Mutations in a minibinder designed against Gp37

The target is the Gp37 protein: MAATVEIIDALVARLQARLPGLQVEYFPERPAEYRLNHPAGALLVSYLSSQFAAPVDAGIVAQPRTLKLSVTVVLRQLNGRTGAVAVLDDVRRALVGYRLPDCRKLQAAGERFLGQNSNLWQYATDFTALAMQVEEDEVDADPRLSQVNHEEHP

The starting binder is: MKTLKEFLKELRKEMREVIRAGVKGEISEEEYETKKVIVFLWLQRYISIALEELIKELGFEKEEEVREFLKKYFDKEWEKELEKQKKRYQ

Predicted complex (target, then binder):
Amino acid sequence: MAATVEIIDALVARLQARLPGLQVEYFPERPAEYRLNHPAGALLVSYLSSQFAAPVDAGIVAQPRTLKLSVTVVLRQLNGRTGAVAVLDDVRRALVGYRLPDCRKLQAAGERFLGQNSNLWQYATDFTALAMQVEEDEVDADPRLSQVNHEEHP
Amino acid sequence: MKTLKEFLKELRKEMREVIRAGVKGEISEEEYETKKVIVFLWLQRYISIALEELIKELGFEKEEEVREFLKKYFDKEWEKELEKQKKRYQ
């Protein structure tokens, strides 16, 4: 099962591959240290939340998990083929239907204007991915115990 | 997740760092304005996560009101910190 960080790394990598004309990265932990080095703008990726449904298995804890992921678009232009509106289309085109590690295909979840400051146009476009949260097998988590597991069916 | 009080303390710290760099001439005007935008987006991101349930209940029109309130709040706090740093470095 992929870790959350691996899922987000894959999202960033997908966007880097499909929109190479933009600075694509995690949303900064320290905003004051952020540098926009690219003349067109940036895509900033965030993990927002997960919702967990009831377990689907009586014998182990296996729960559907819906991840909510956000791409913040920060661009120097609103209109035109390199502007924020066109980039939003490109982001949705890159992500809708794409599979992140151990997830079902991404779906669009919402998209909104965040503001304009200093001629930077800001939008957010959100996506959901369906995954599964499964209990860790005690045998797999402890190497000393893994040798016992293959004799399990009493 | 940071509490709102803890986050606002960190927000003011990030504002101060950008403003200090700007007042001291350590970054260009373009860099200053870009960093200011990112700090504001950071505030918006925190609120969207921390108040997700309330924002969902408010709907589209109420979300815009929240963004407008946050912008007014942010600009007010930014001006306060800017005045402090200008007096400090004259």

Every structure and binding outcome described here is a computational prediction rather than a measurement.

The first candidate carries the mutation E52I and ranks far lower than the starting design, which serves as the reference until a candidate outranks it. E52, on the binder's helix 2, forms a salt bridge with target K68. Isoleucine has no charge to sustain that pairing, which may contribute to the decline, but the candidate cannot be placed reliably on the target, so its contacts are unknown.

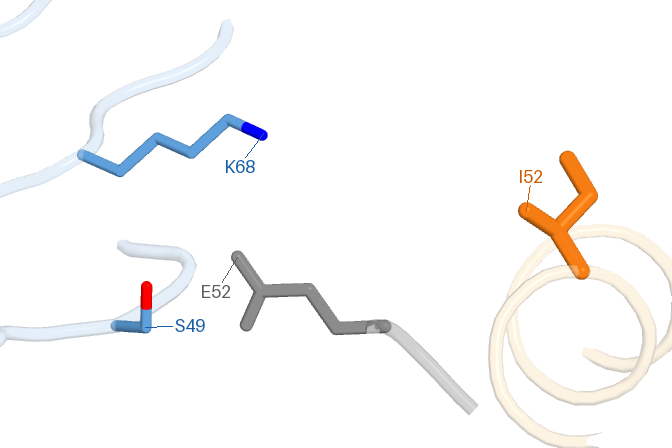
E52I is laid onto the earlier design's pose near target S49 and K68, with the old side chain gray, the new one orange and target residues blue. Dashes in these pictures mark polar contacts in a single prediction; some don't hold up in repeat predictions, and the text doesn't count them.

With L41M, also on helix 2, predicted affinity falls sharply. The leucine sits among target F27, T72, L114 and Q122. Methionine keeps most of these neighbors but exchanges L114 for V74. Both side chains are hydrophobic, so the difference probably lies in shape: branched leucine may fill this site better than a longer, more flexible chain.

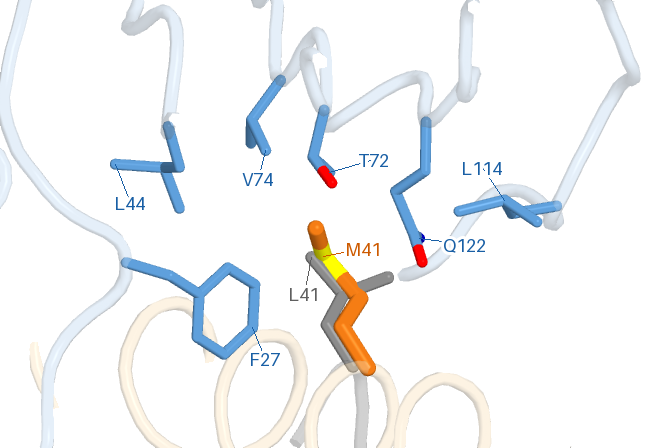
L41M is shown among target F27, L44, T72, V74, L114 and Q122.

K5E, on helix 1, is predicted to improve binding and is carried forward in the new reference. Neither residue makes lasting contact with the target. Elsewhere, binder Q44 comes to rest against target L114 and binder S48 against target L48, while binder R67 loses its contact with target L114 and its hydrogen bond to the backbone of target F113. The benefit appears indirect, perhaps through a shift in how helix 2 is seated.

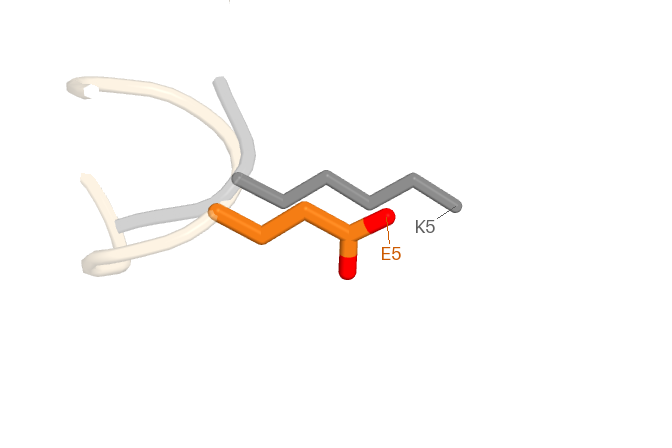
K5E is shown with no target residue near enough to draw.

The candidate bearing R20E is expected to be a much weaker binder than the reference. This helix 1 position has no persistent target partner with either charge. Binder T34 gains contact with target Y34, but binder R45 no longer lies against target S46, and binder S48 leaves target L48. The contacts do not readily explain so large a loss.

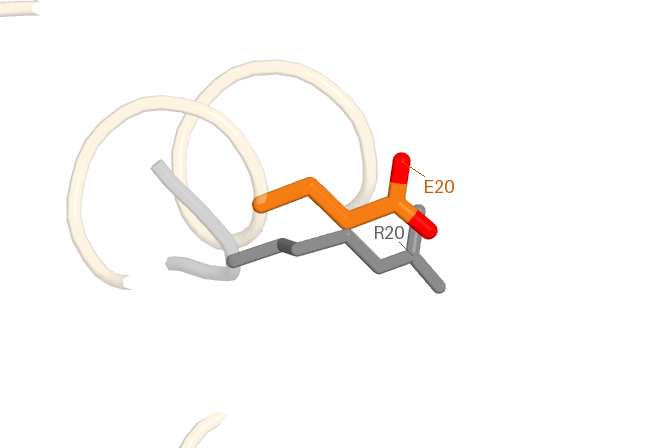
R20E is shown without any nearby target residue.

S48Q ranks far lower than the reference. The binder's serine, on helix 2, touches target L48, and so does the glutamine, leaving no clear explanation in the contacts. One possibility is that a longer polar side chain is harder to accommodate beside a hydrophobic leucine.

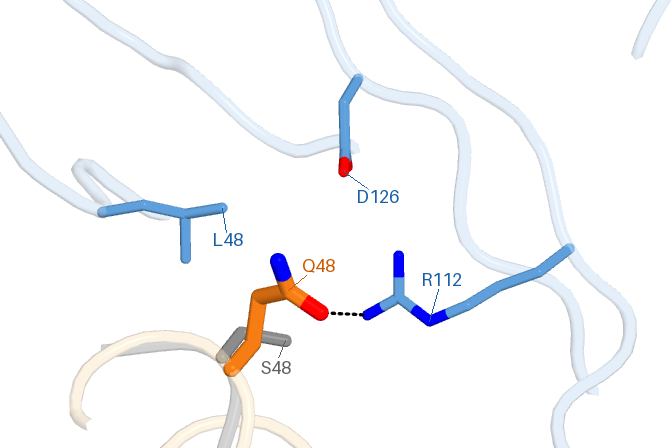
S48Q is shown with target L48, R112 and D126.

Predicted affinity also falls steeply with R45S. The arginine, on helix 2, lies along target F27 and S46 and forms a hydrogen bond with S46, whereas serine only grazes target L48. Although binder T34 and I38 pick up contacts, binder L41, Q44 and S48 part from target Q122, L114 and L48, respectively. Serine is probably too short to replace either the arginine's nonpolar stem or its polar tip.

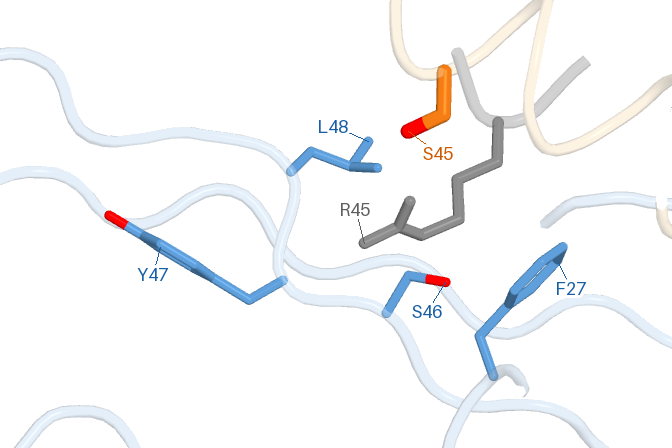
R45S is shown with target F27, S46, Y47 and L48.

Q44F is predicted to impair binding severely. In the reference, this helix 2 glutamine leans on target L114. A phenyl ring might seem a natural partner for leucine, but it is also bulkier and more rigid, and it may not fit. No dependable bound arrangement emerges for the candidate, so this remains conjecture.

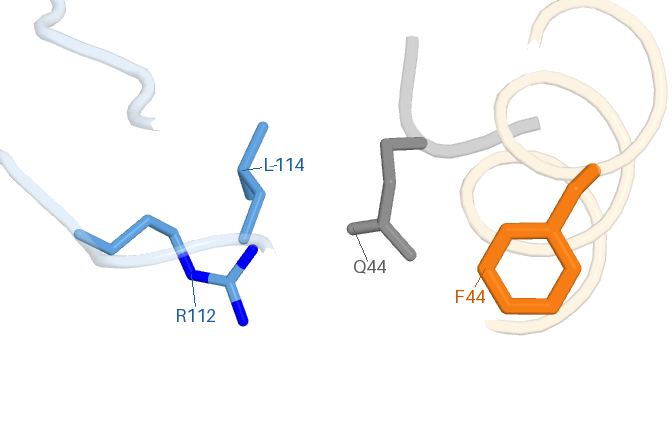
Q44F is laid onto the earlier design's pose beside target R112 and L114.

The V18R candidate is far inferior by the score. V18, on helix 1, makes a compact nonpolar contact with target A32. Arginine puts a long, charged chain opposite that methyl group, a plausible mismatch, although the modelled complex is too uncertain to show where it goes.

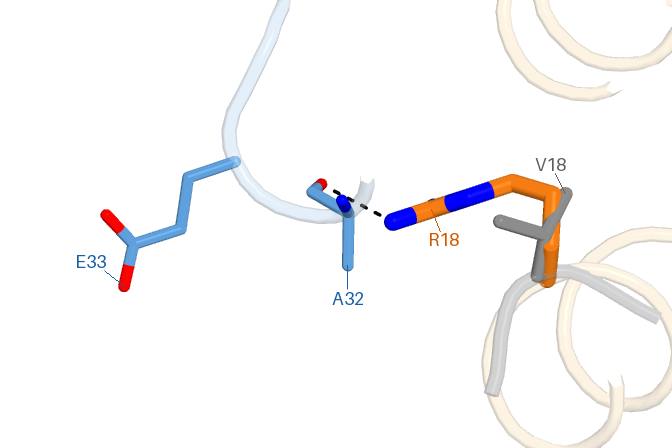
V18R is shown with target A32 and E33.

E31W, early in helix 2, ranks lower than the reference. The glutamate only brushes target R35, while tryptophan settles against it. Binder E52 also gains a hydrogen bond to target S49, but binder R45 and S48 lose their packing against target S46 and L48. The closer local contact seems not to repay the loss of a complementary charge or the looser fit farther along the helix.

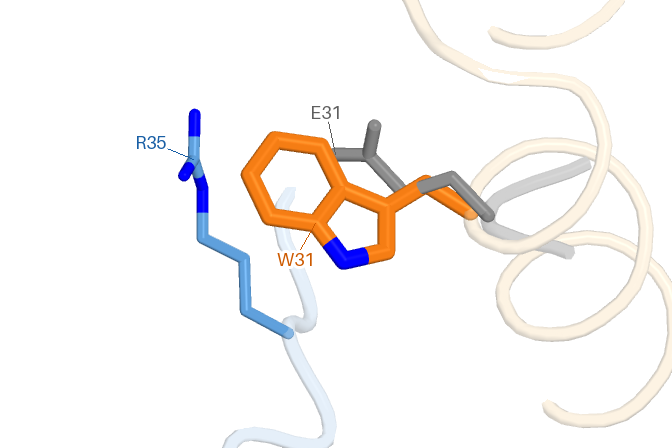
E31W is shown beside target R35.

With L43M, the design is expected to be a weaker binder. Neither side chain at this helix 2 position engages the target consistently, yet its neighbors are affected. Binder L41 loses target T72, binder Q44 loses target L114, and binder R45 loses its hydrogen bond to target S46. Despite new contacts from binder E14 and E33, the result suggests that L43 helps position the binding face.

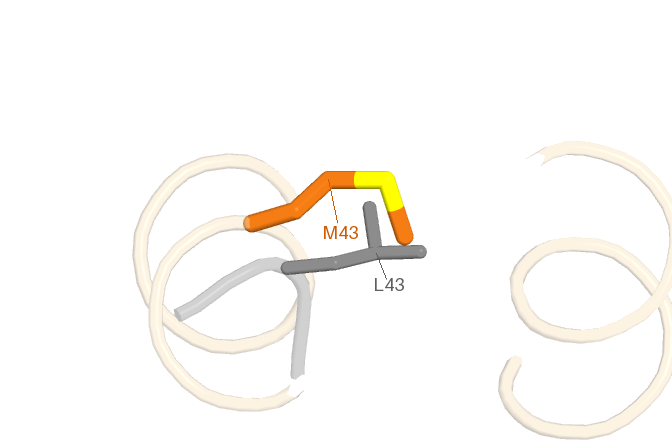
L43M is shown with no target residue in drawing range.

V18L makes predicted affinity fall a long way. Although leucine is only one carbon larger than valine, it fails to maintain the contact with target A32. Binder E17 loses its salt bridge to target R30, binder T34 leaves target L120, and binder K35 loses its hydrogen bond to the backbone of target Y34. Gains elsewhere, including a salt bridge from binder E52 to target K68, do not compensate. Together with V18R, this suggests that position 18 has little room for a larger residue.

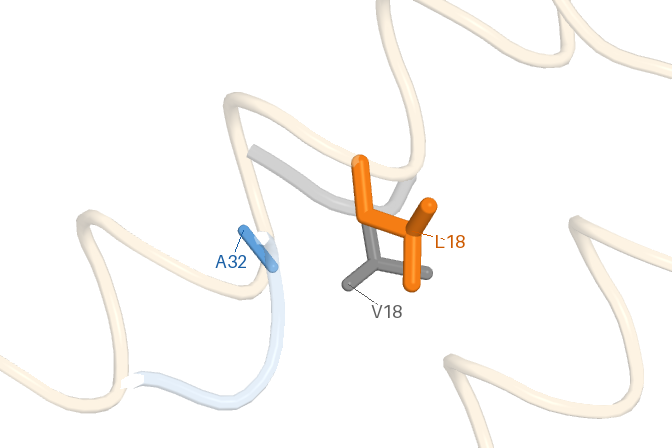
V18L is shown beside target A32.

R45P is inferior to the reference by the score. Proline retains the contact with target F27 but gives up both packing and hydrogen bonding with target S46, and it generally strains a helix. The penalty is nevertheless milder than with serine, possibly because target F27 still has a partner at this position.

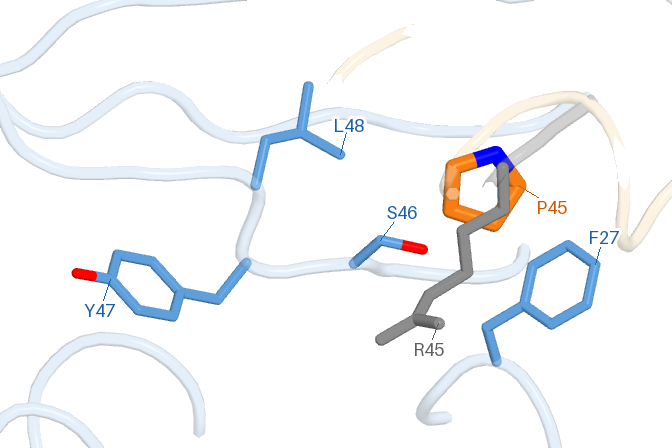
R45P is shown with target F27, S46, Y47 and L48.

At the same position, R45H is predicted to impair binding. Histidine reproduces the arginine's contacts with target F27 and S46, including the hydrogen bond, and binder E63 gains a salt bridge to target R112. The contacts therefore do not account for the decline. Across serine, proline and histidine, reaching F27 appears to limit the damage, while arginine's length or charge may supply something further.

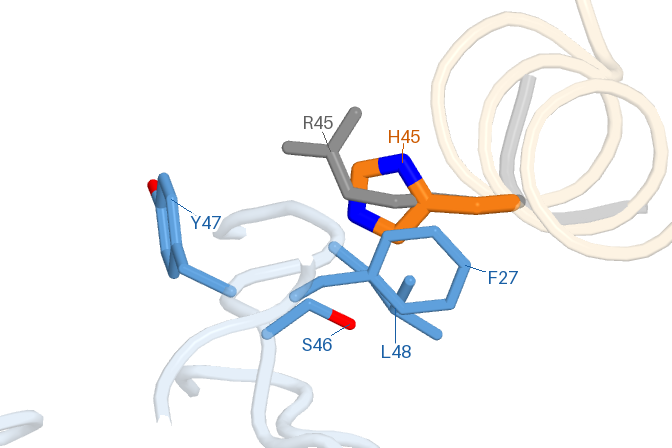
R45H is shown with target F27, S46, Y47 and L48.

The I49K candidate ranks far lower. Isoleucine, on helix 2, makes a hydrophobic contact with target L48, which lysine scarcely reaches. Binder S48 also loses that leucine, and binder Q44 loses target L114. A charged side chain that prefers water is probably a poor cover for this nonpolar patch.

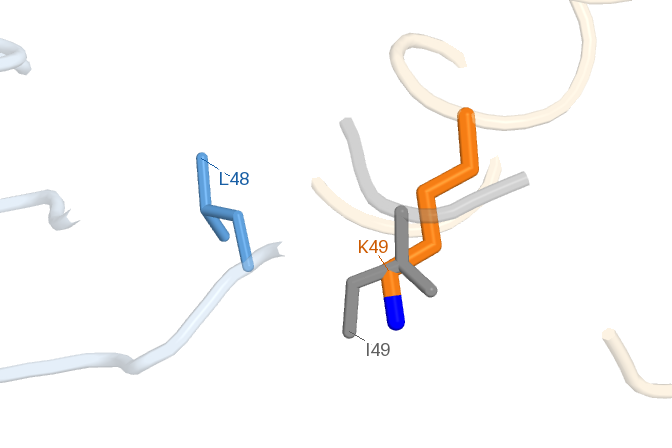
I49K is shown beside target L48.

Predicted affinity falls with E14Q, on helix 1. Glutamine preserves the contacts with target R30 and P31 and the hydrogen bond to the backbone of target A32, and adds packing against A32. Being neutral, however, it cannot keep the salt bridge to R30. The two side chains are similar in shape, so charge is the likely cause, though binder Q44 and S48 also lose their contacts and binder E17 approaches the like-charged target E33.

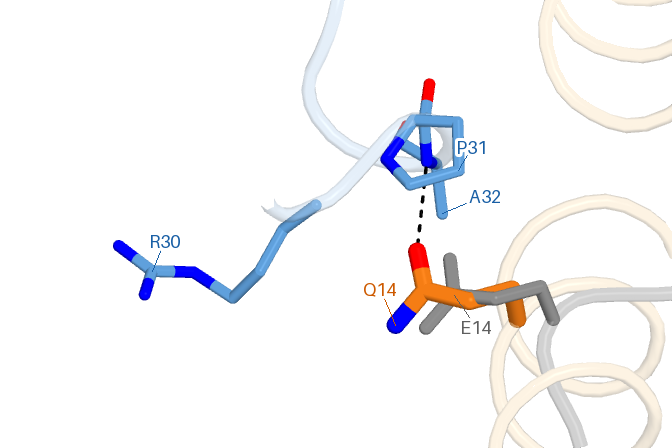
E14Q is shown with target R30, P31 and A32.

T34V is expected to give a much weaker binder. The threonine, on helix 2, rests against target L36 and L120. Valine, with a methyl in place of the hydroxyl, keeps L120 but trades L36 for target Y34. Farther along the helix, binder L41, Q44 and R45 lose packing against target Q122, L114 and S46, respectively. A change in polarity at nearly constant size may thus be enough to reseat the helix.

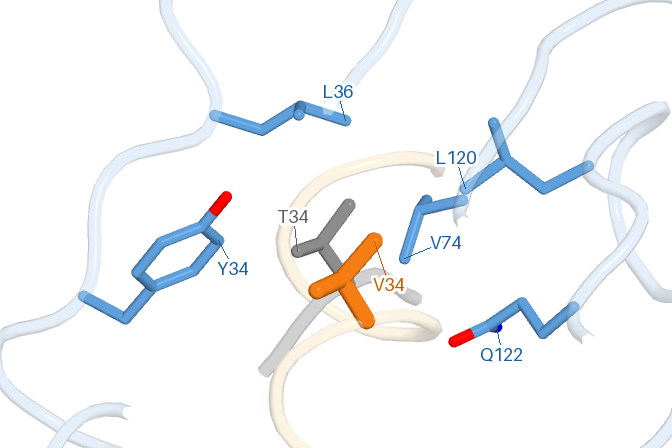
T34V is shown with the old binder laid onto the new pose, among target Y34, L36, V74, L120 and Q122.

The I55K candidate ranks higher and becomes the reference, retaining K5E. Neither isoleucine nor lysine at this helix 2 position holds a contact with the target, but binder E63, on helix 3, gains a salt bridge to target R112. Lysine may act indirectly by influencing the neighboring helix. The bridge alone is no guarantee of improvement, since it also appears with R45H and E14Q.

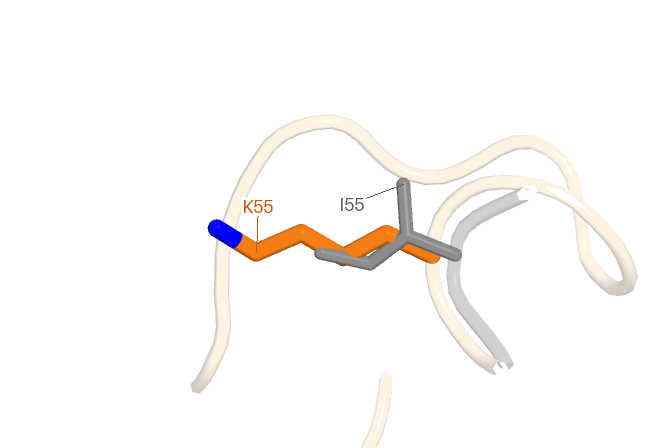
I55K is shown with no target residue close enough to appear.

K35R leaves predicted affinity about the same, and the reference keeps its lysine. Both residues donate hydrogen bonds from helix 2 to the backbone of target A32 and Y34. Arginine adds packing against target A32 but also brings its positive charge near the target's own R35, and these effects may cancel.

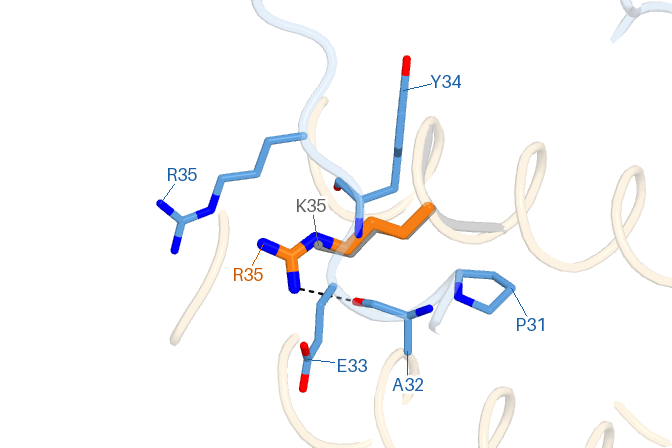
K35R is shown with target P31, A32, E33, Y34 and R35.

The best design overall combines K5E and I55K. It ranks far higher than the starting design, and its interface is predicted with confidence.

Its sequence is: MKTLEEFLKELRKEMREVIRAGVKGEISEEEYETKKVIVFLWLQRYISIALEELKKELGFEKEEEVREFLKKYFDKEWEKELEKQKKRYQ

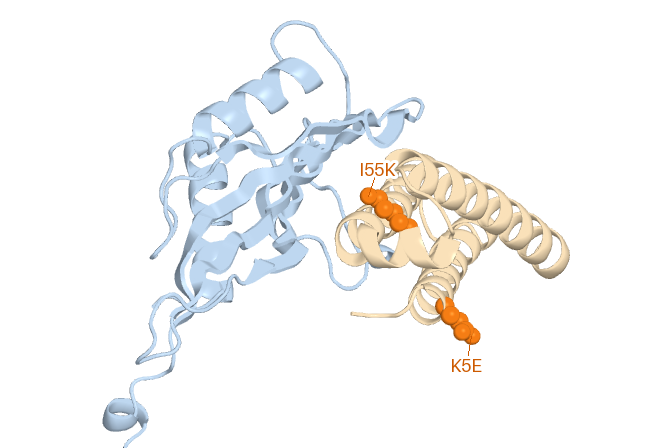
The final complex is shown with the target pale blue, the binder pale orange and the side chains changed by K5E and I55K as orange spheres.

The predictions favor a binder that lays a largely nonpolar helix across Gp37. At its center, binder I38, V39 and W42 gather around target P31, while L41, W42 and R45 meet target F27. Binder T34 and V37 cover target L120, L41 and Q44 share target L114, and S48 and I49 cover target L48. Among the residues compared, the preferences are narrow: threonine at 34, leucine at 41, glutamine at 44, arginine at 45, small serine at 48, hydrophobic isoleucine at 49, and compact valine at 18, opposite target A32.

Around this center, the favored design meets the target's arginines with acidic side chains: binder E14 and E17 pair with target R30, binder E30 with target R76, and binder E63 with target R112. Either lysine or arginine at binder position 35 can supply hydrogen bonds to the target backbone.

The predictions disfavor added bulk at binder positions 18, 31, 44 and 48, removal of the charge at 14, 45 or 52, and lysine at 49. Even conservative mutations on the binding face can be costly. The predicted gains come from E5 and K55, outside the direct interface, but R20E and L43M show that a position without a target contact is not necessarily free to change.